Target, a putative quinol monooxygenase from Microbacteriaceae: MTYLLINKLTTQPGKRDEVTQILLTSGAAFDDQEACLMSLVSHDTNEDDVVWVQDVWTDRAAHERAMADPRMQEYVRAAIPLLAGMPEQHEIVVAGGKIPFDLG

Starting nanobody, numbered sequentially rather than by an antibody scheme: DVQLVESGGGVVQPGGSLRLSCVASGYISDINFMGWYRQAPGKEREKVAHIADRGYTGYADSAKGRFTISRDESKNTVYLQMNSLRPEDTAAYYCRADDLLRWKHYWGQGTLVTVSS

This is the structural model for those sequences.
């Protein structure tokens, strides 16, 4: 089943850009990961300390393997002290859709 | 795996206090955040408070000024001190723990808090 993970990350004041850079750098380091179909890092338009991360995976096991990779864990470990609280996470099954842009 | 066991719920009068405890066991060294959520009858589960492994805390607006989250020095026990309780605080209270490195989230079975005269 194709599934979407939606994460709302709240950063410490002034740390949003640093967390964003960590997230983008880790995504680029795994560009050849075929099981990750899409990954978006977005800034909330109203809250200066909120980052949204949306990932689409071919299956849950592939996501679990990617998160267990020591290189990914190093990026996650670097981000954790910059966060102000627990991420809000939603896991949903993709029923279908249309991608209006080529997201690369 | 991580197991979470809540305790400290009960029946109190408005204005009273309770202290909830959540004891984590298993592979707890990898837990980055712990927190308390609640679910009143007919309502969705909502965050009450959280604490990060580096000590940062956060509260829902409904809890600010009345509730305090804290953690034992061992980091395996988290407390929620609830003061000035109101009938609208009546809910099942759930402990949650996050292992962000492994993208794993754990929930306790809940402890019931009833505020009524």
């Amino acid at each position: 089943m194709t599934y979407l993970l939606i994460n709302k990350l709240t950063t410490q004041p002034g740390k949003r850009d640093e967390v964003t850079q960590i997230l983008l750098t880790s995504g680029a380091a795994f560009d050849d990961q075929e099981a990750c179909l899409m990954s978006l890092v977005s800034h909330d338009t109203n809250e200066d300390d909120v980052v949204w991360v949306q990932d689409v995976w071919t299956d849950r096991a592939a996501h679990e393997r990617a998160m267990a990779d020591p290189r990914m864990q190093e990026y996650v470990r670097a981000a954790i002290p910059l966060l102000a609280g627990m991420p809000e996470q939603h896991e949903i099954v993709v029923a279908g859709g249309k991608i209006p842009f080529d997201l690369g | 795996d991580v197991q979470l066991v809540e305790s400290g719920g009960g029946v109190v009068q408005p204005g009273g206090s309770l202290r909830l405890s959540c004891v984590a066991s298993g592979y707890i060294s990898d837990i980055n955040f712990m927190g308390w959520y609640r679910q009143a009858p007919g309502k969705e589960r909502e965050k009450v408070a959280h604490i990060a492994d580096r000590g940062y805390t956060g509260y829902a607006d409904s809890a600010k000024g009345r509730f305090t989250i804290s953690r034992d020095e061992s980091k395996n026990t988290v407390y929620l001190q609830m003061n000035s309780l109101r009938p609208e605080d009546t809910a099942a209270y759930y402990c949650r723990a996050d292992d962000l490195l492994r993208w794993k989230h754990y929930w306790g079975q809940g402890t019931l808090v009833t505020v009524s005269s």

All structures and binding effects described here are computed, and would have to be confirmed by experiment.

## Mutant 1: H50Y

H50Y, in CDR2, gives a large predicted gain over the starting nanobody. With histidine here, the nanobody cannot be placed reliably on the target, whereas the mutant rests Y50 against A84 in a target loop. The larger ring may provide a better nonpolar surface for this small residue, although there are no earlier contacts to compare. The mutant becomes the running best.

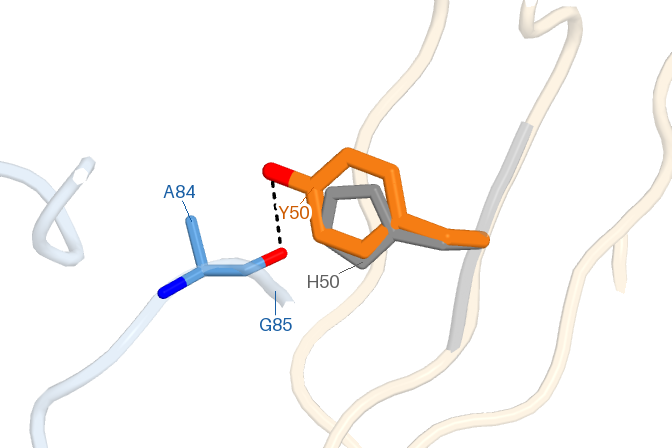
H50Y near target A84 and G85, with the earlier binder superposed on the new pose; the old side chain is gray, the new one orange and target residues blue. Dashes in these pictures mark polar contacts in a single prediction; the text goes by what most predictions agree on, which may be fewer bonds.

## Mutant 2: G58E

Adding G58E in CDR2 is expected to enhance affinity greatly, and the replacement is carried forward. G58 has no persistent contact, and E58 only grazes target A84. Nearby, however, binder A52 now meets A84, while binder D53 contacts target P81 and hydrogen-bonds through its backbone to target Q12. Replacing a flexible glycine may therefore help mainly by settling CDR2 against the target.

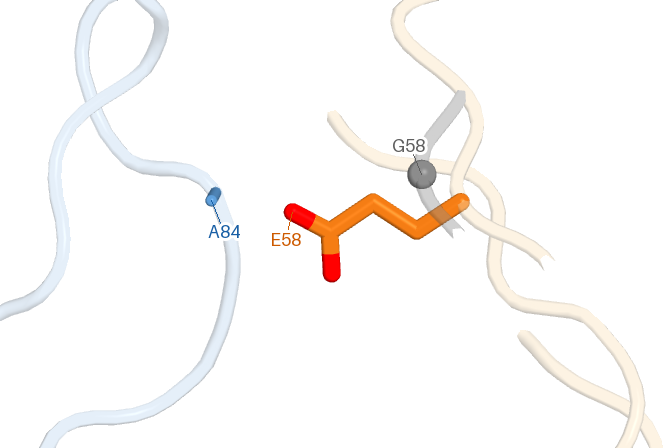
G58E beside target A84.

## Mutant 3: L101V

L101V, in CDR3, leaves predicted binding essentially unchanged. Leucine lies against Q73 and V76 on a target helix; the shorter valine keeps Q73 and exchanges V76 for R77. Binder F33 also picks up target I80. Either aliphatic side chain appears to suit this helical surface, and the running best retains leucine.

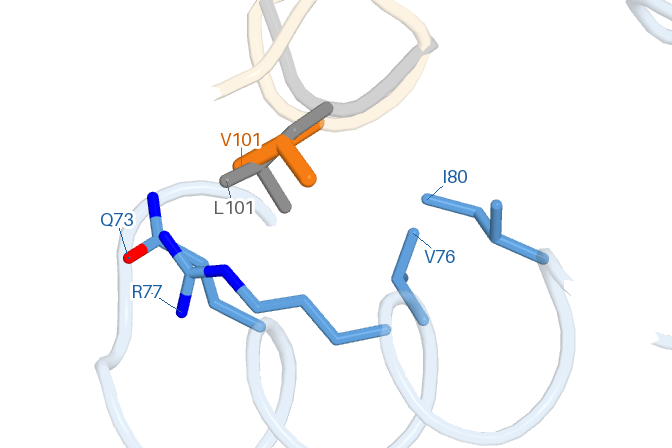
L101V with target Q73, V76, R77 and I80.

## Mutant 4: F33N

The CDR1 mutant F33N is predicted to bind far worse and is discarded. The phenylalanine ring spans the target loop from L83 to M86, but asparagine only brushes G85 and M86. Binder A52 also loses target A84, L100 loses P87, and the backbone of D53 no longer bonds to Q12. A small amide seems unable to cover this largely nonpolar stretch or to support the neighboring loops.

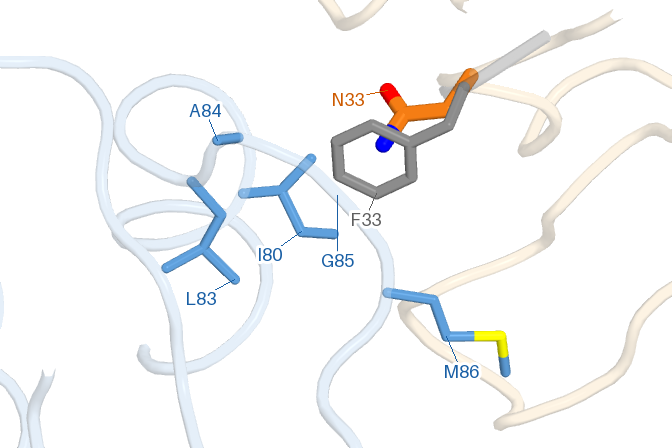
F33N with target I80, L83, A84, G85 and M86.

## Mutant 5: N32S

No appreciable change is predicted for N32S in CDR1. Asparagine sits against target I80, which the shorter serine scarcely reaches, and binder D53 loses its own contact with I80. These contacts appear to contribute little, perhaps because binder L100 also covers that isoleucine in the running best. N32 is retained.

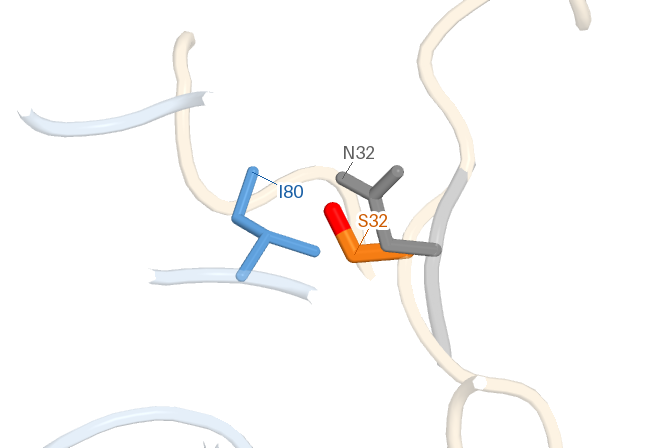
N32S beside target I80.

## Mutant 6: K104L

K104L, in CDR3, is predicted to bind about as well as the running best. The lysine makes only a glancing contact with target M86, and the leucine makes none that lasts. Added hydrophobicity presumably brings no benefit where there is no target surface to bury it against. The replacement is not adopted.

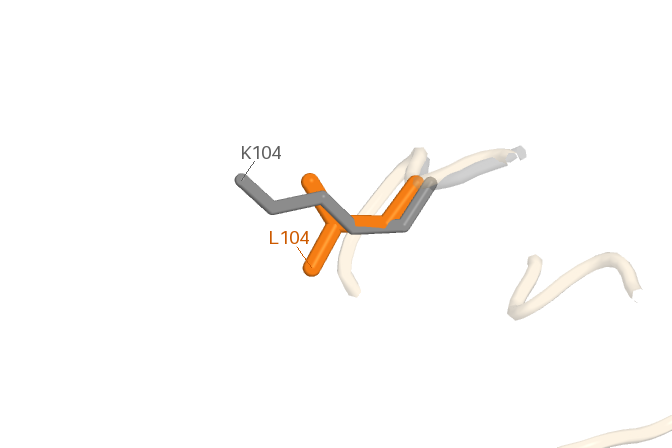
K104L, with no target residue close enough to be drawn.

## Mutant 7: N32Y and W103F

Combining N32Y in CDR1 with W103F in CDR3 has a neutral predicted effect. Y32 contacts target I80 as asparagine does, and F103 covers target M86, P87 and Q89 as tryptophan does, although binder F33 loses M86. A smaller aromatic ring seems adequate at position 103, but opposing effects of the two replacements cannot be excluded. Neither is kept.

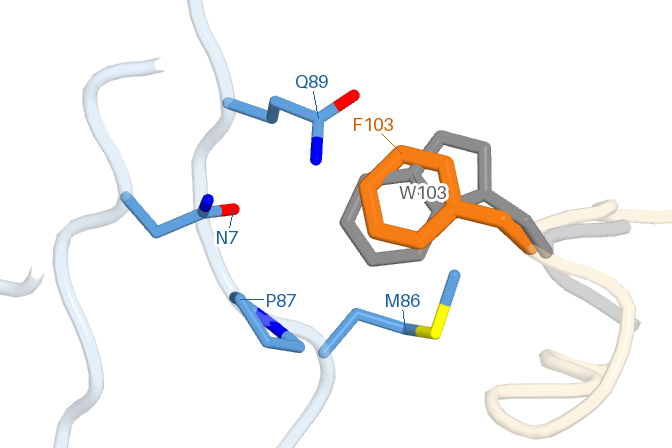
W103F with target N7, M86, P87 and Q89.

## Mutant 8: F33S

F33S causes a large predicted loss. Without the ring that lies across target L83, A84, G85 and M86, the model no longer finds a dependable binding orientation. Serine offers even less surface than asparagine, and together the two mutants suggest that nonpolar bulk at this position anchors the nanobody. The running best keeps F33.

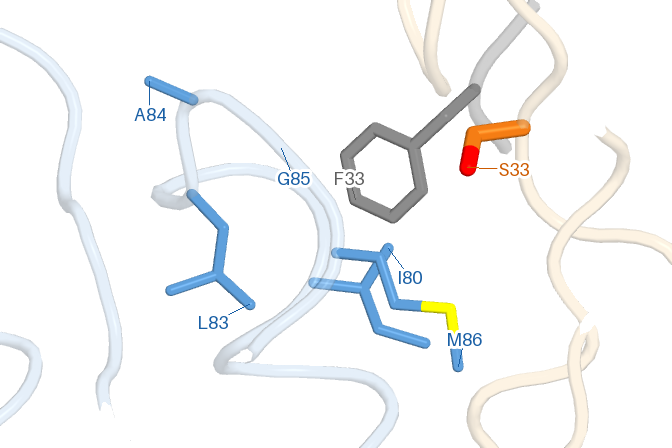
F33S with target I80, L83, A84, G85 and M86.

## Mutant 9: D53S

Predicted affinity holds steady with D53S in CDR2. Serine gives up the aspartate's contact with target I80 but keeps the one with P81. The hydrogen bond to target Q12 also survives, as is reasonable for a bond made by the binder's backbone. The negative charge thus appears dispensable, but with nothing gained, D53 stays.

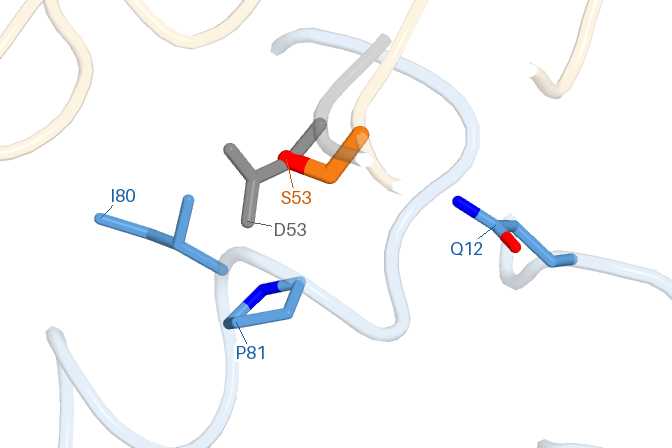
D53S with target Q12, I80 and P81.

## Mutant 10: F33Y

F33Y is expected neither to enhance nor to reduce affinity noticeably. Tyrosine keeps the contacts with target G85 and M86 and gives up L83 and A84. In exchange, it lies against I80 and hydrogen-bonds to that residue's backbone. The contrast with asparagine and serine suggests that a polar group is acceptable provided the ring remains. The running best is unchanged.

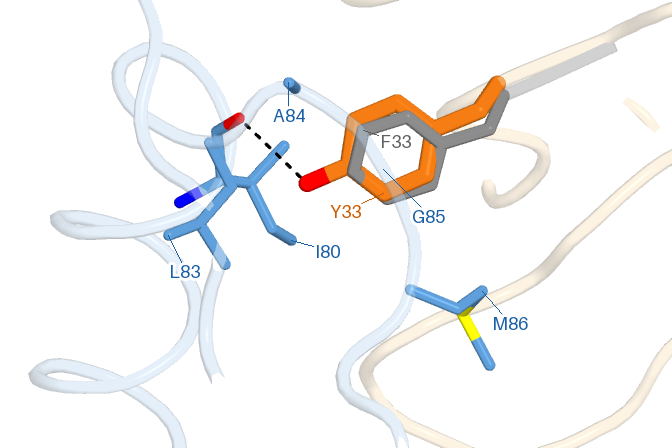
F33Y with target I80, L83, A84, G85 and M86.

## Mutant 11: Y56K

Y56K, in CDR2, is expected to reduce affinity sharply and is rejected. Tyrosine bridges two target loops, touching Q12 and P13 on one and A84 on the other. Lysine still reaches Q12 and P13 but loses A84, and the backbone bond from binder D53 to Q12 disappears. Aromatic rings stack well against proline, and a flexible, charged chain is probably a poor substitute for that flat surface.

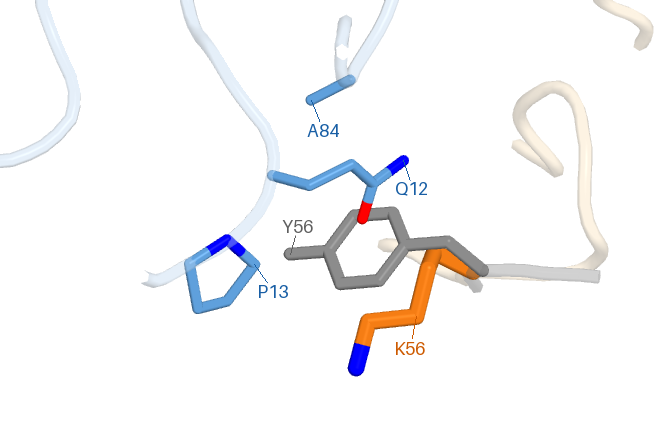
Y56K with target Q12, P13 and A84.

## Mutant 12: Y56D and L100F

Together, Y56D in CDR2 and L100F in CDR3 produce a large predicted loss. In the running best, Y56 contacts target Q12, P13 and A84, while L100 nestles among I80, M86 and P87. The mutant's placement is too uncertain to assign contacts. Aspartate removes the bridging ring, and phenylalanine may crowd the leucine's site, but their effects cannot be separated. Both are dropped.

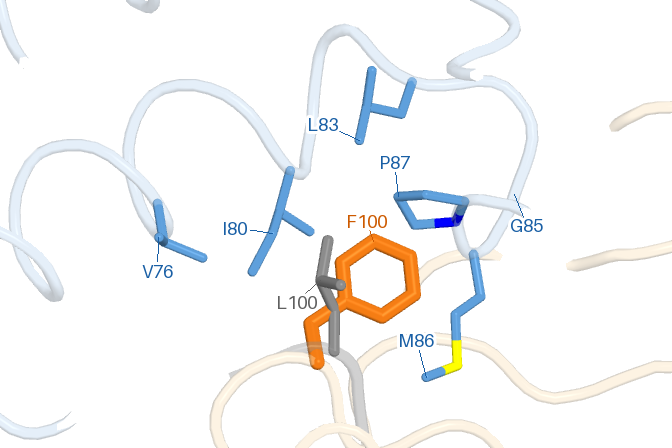
L100F with target V76, I80, L83, G85, M86 and P87.

## Mutant 13: R54Y

The CDR2 mutant R54Y is predicted to bind much worse. Arginine contacts target P81; tyrosine adds I80 and a hydrogen bond to the backbone of L83, but the nanobody shifts position. Binder F33 gains target P87, and binder Y37 and Y50 gain M86, while F33 and A52 lose A84 and D53 loses its bond to Q12. The new contacts seem to come at the expense of a better overall fit, so R54 is retained.

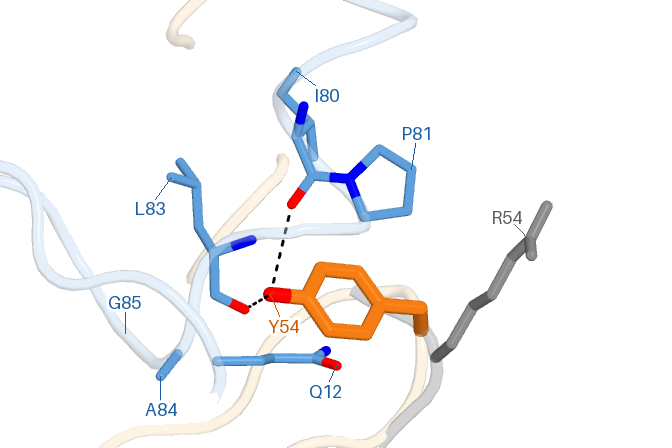
R54Y with target Q12, I80, P81, L83, A84 and G85, the earlier binder superposed on the new pose.

## Mutant 14: F33E

A large predicted loss follows F33E, which is not kept. Glutamate makes no stable contact in place of the ring's hold on target L83 to M86, and the binder moves. Its I31 now meets target R77 and I80 and its W103 meets N7, but N32 loses I80, Y50 loses G85 and A52 loses A84. Burying a carboxylate against this nonpolar loop would be costly, which may explain the displacement.

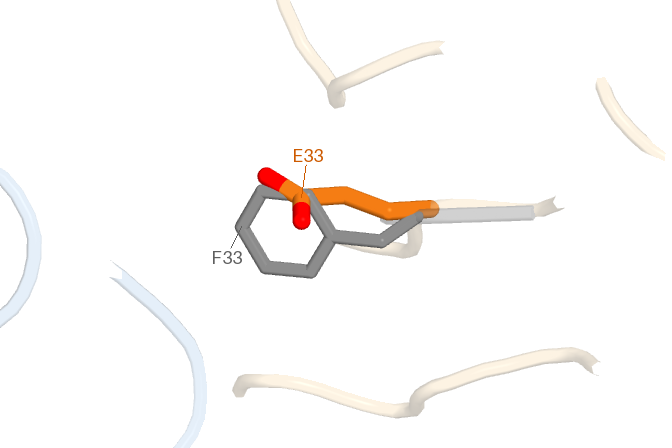
F33E, with the earlier binder superposed on the new pose and no target residue close enough to be drawn.

## Mutant 15: Y56F and D98E

Y56F in CDR2, paired with D98E in CDR3, is predicted to bind worse. F56 preserves the tyrosine's contacts with target Q12, P13 and A84. E98 touches target M86 as aspartate does and adds a hydrogen bond to its backbone. However, binder F33 loses M86, Y50 loses G85 and A52 loses A84. Either the longer acid or the missing hydroxyl could disturb the fit along this loop, and neither replacement is carried forward.

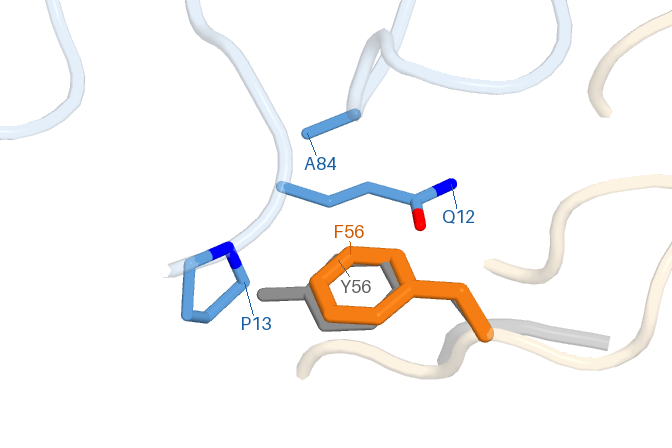
Y56F with target Q12, P13 and A84.

## Mutant 16: D53F

D53F is expected to reduce affinity. Like serine, phenylalanine keeps the backbone bond to target Q12 and the contact with P81 while losing I80. Here, though, neighboring binder R54 also loses P81. Since serine is tolerated, the likelier cause is the bulk of the ring rather than removal of the charge. Aspartate remains in the running best.

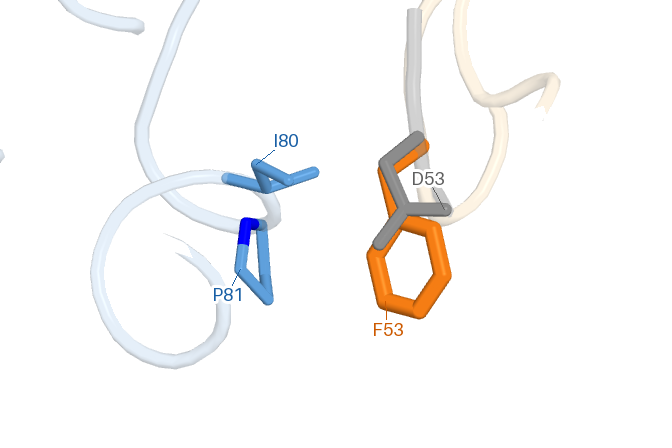
D53F with target I80 and P81.

## Mutant 17: Y56H and L101A

The combination of Y56H in CDR2 and L101A in CDR3 is predicted to bind far worse and is set aside. No well-defined complex emerges once Y56, against target Q12, P13 and A84, and L101, against Q73 and V76, are both replaced. Histidine is smaller and more polar than tyrosine, and alanine may be too short to reach the helix. Either change, or both, could be responsible.

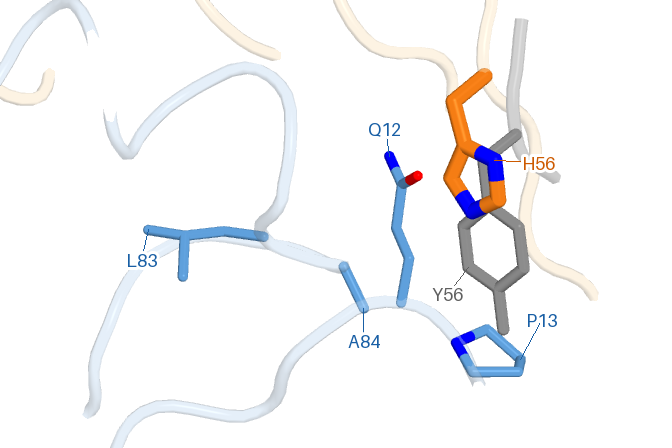
Y56H with target Q12, P13, L83 and A84.

## Mutant 18: A52V and L101V

A52V in CDR2 together with L101V in CDR3 gives a predicted gain, and this mutant becomes the running best. V52 contacts target A84 as alanine does, but offers more nonpolar surface. V101 again trades target V76 for R77. Binder F33 gains I80 and loses A84, D53 loses I80 and its bond to Q12, and binder R102 comes near the like-charged target R77. Because L101V alone is neutral, A52V is the more likely source of the gain, although it is not tested alone and the two may cooperate.

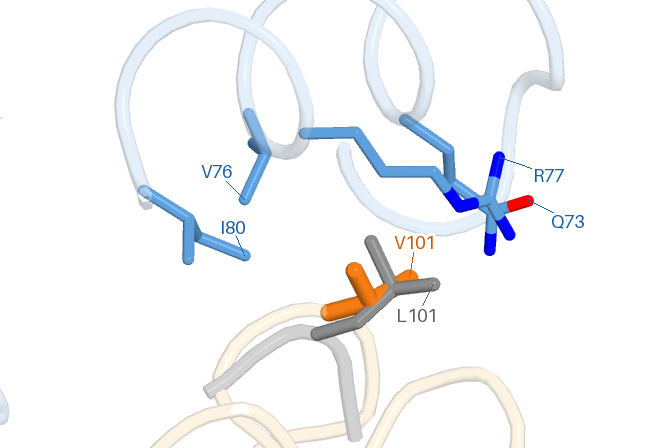
L101V with target Q73, V76, R77 and I80.

## Final design and target preferences

Mutant 18 is the best design overall. It carries H50Y, A52V, G58E and L101V, has a confidently modelled interface, and is predicted to bind far better than the starting nanobody.

Final sequence: DVQLVESGGGVVQPGGSLRLSCVASGYISDINFMGWYRQAPGKEREKVAYIVDRGYTEYADSAKGRFTISRDESKNTVYLQMNSLRPEDTAAYYCRADDLVRWKHYWGQGTLVTVSS

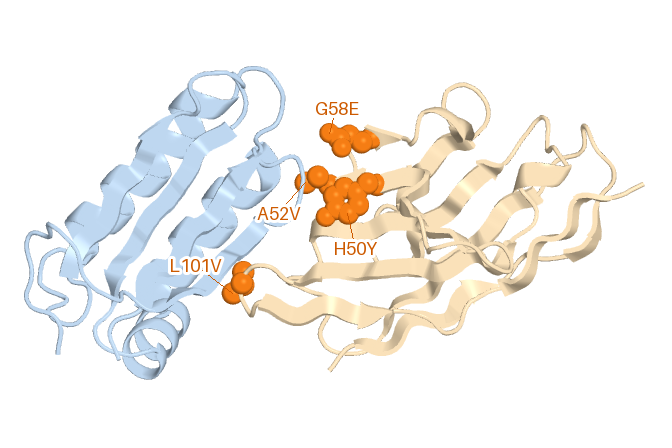
The final complex, with the target in pale blue, the binder in pale orange and side chains that differ from the start as orange spheres.

The predictions favor a binder that covers the target's largely nonpolar L83 to P87 loop and the adjacent helix. The clearest requirement is an aromatic ring, phenylalanine or tyrosine, at binder position 33, lying over target G85 and M86 and reaching I80. In CDR2, they favor tyrosine at 50 against target G85, probably valine at 52 against A84, and tyrosine at 56 bridging Q12, P13 and A84. Glutamate is preferred to glycine at 58, apparently for indirect reasons.

In CDR3 of the final model, L100 sits among target V76, I80, M86 and P87, and D98 touches M86; neither is varied alone. Position 101 accepts leucine or valine against the helix, and 103 appears to accept tryptophan or phenylalanine over target M86, P87 and Q89. Target R77 forms a salt bridge with binder D30 but also lies near binder R102, and the value of both pairings is untested. Binder positions 32 and 104 appear permissive.

The predictions argue against small polar or acidic side chains at 33, lysine at 56, phenylalanine at 53 and tyrosine at 54. Extra hydrogen bonds bring no predicted gain in the mutants that add them to the target's I80, L83 or M86 backbone, and the favored designs instead keep close nonpolar contact around target A84 to M86.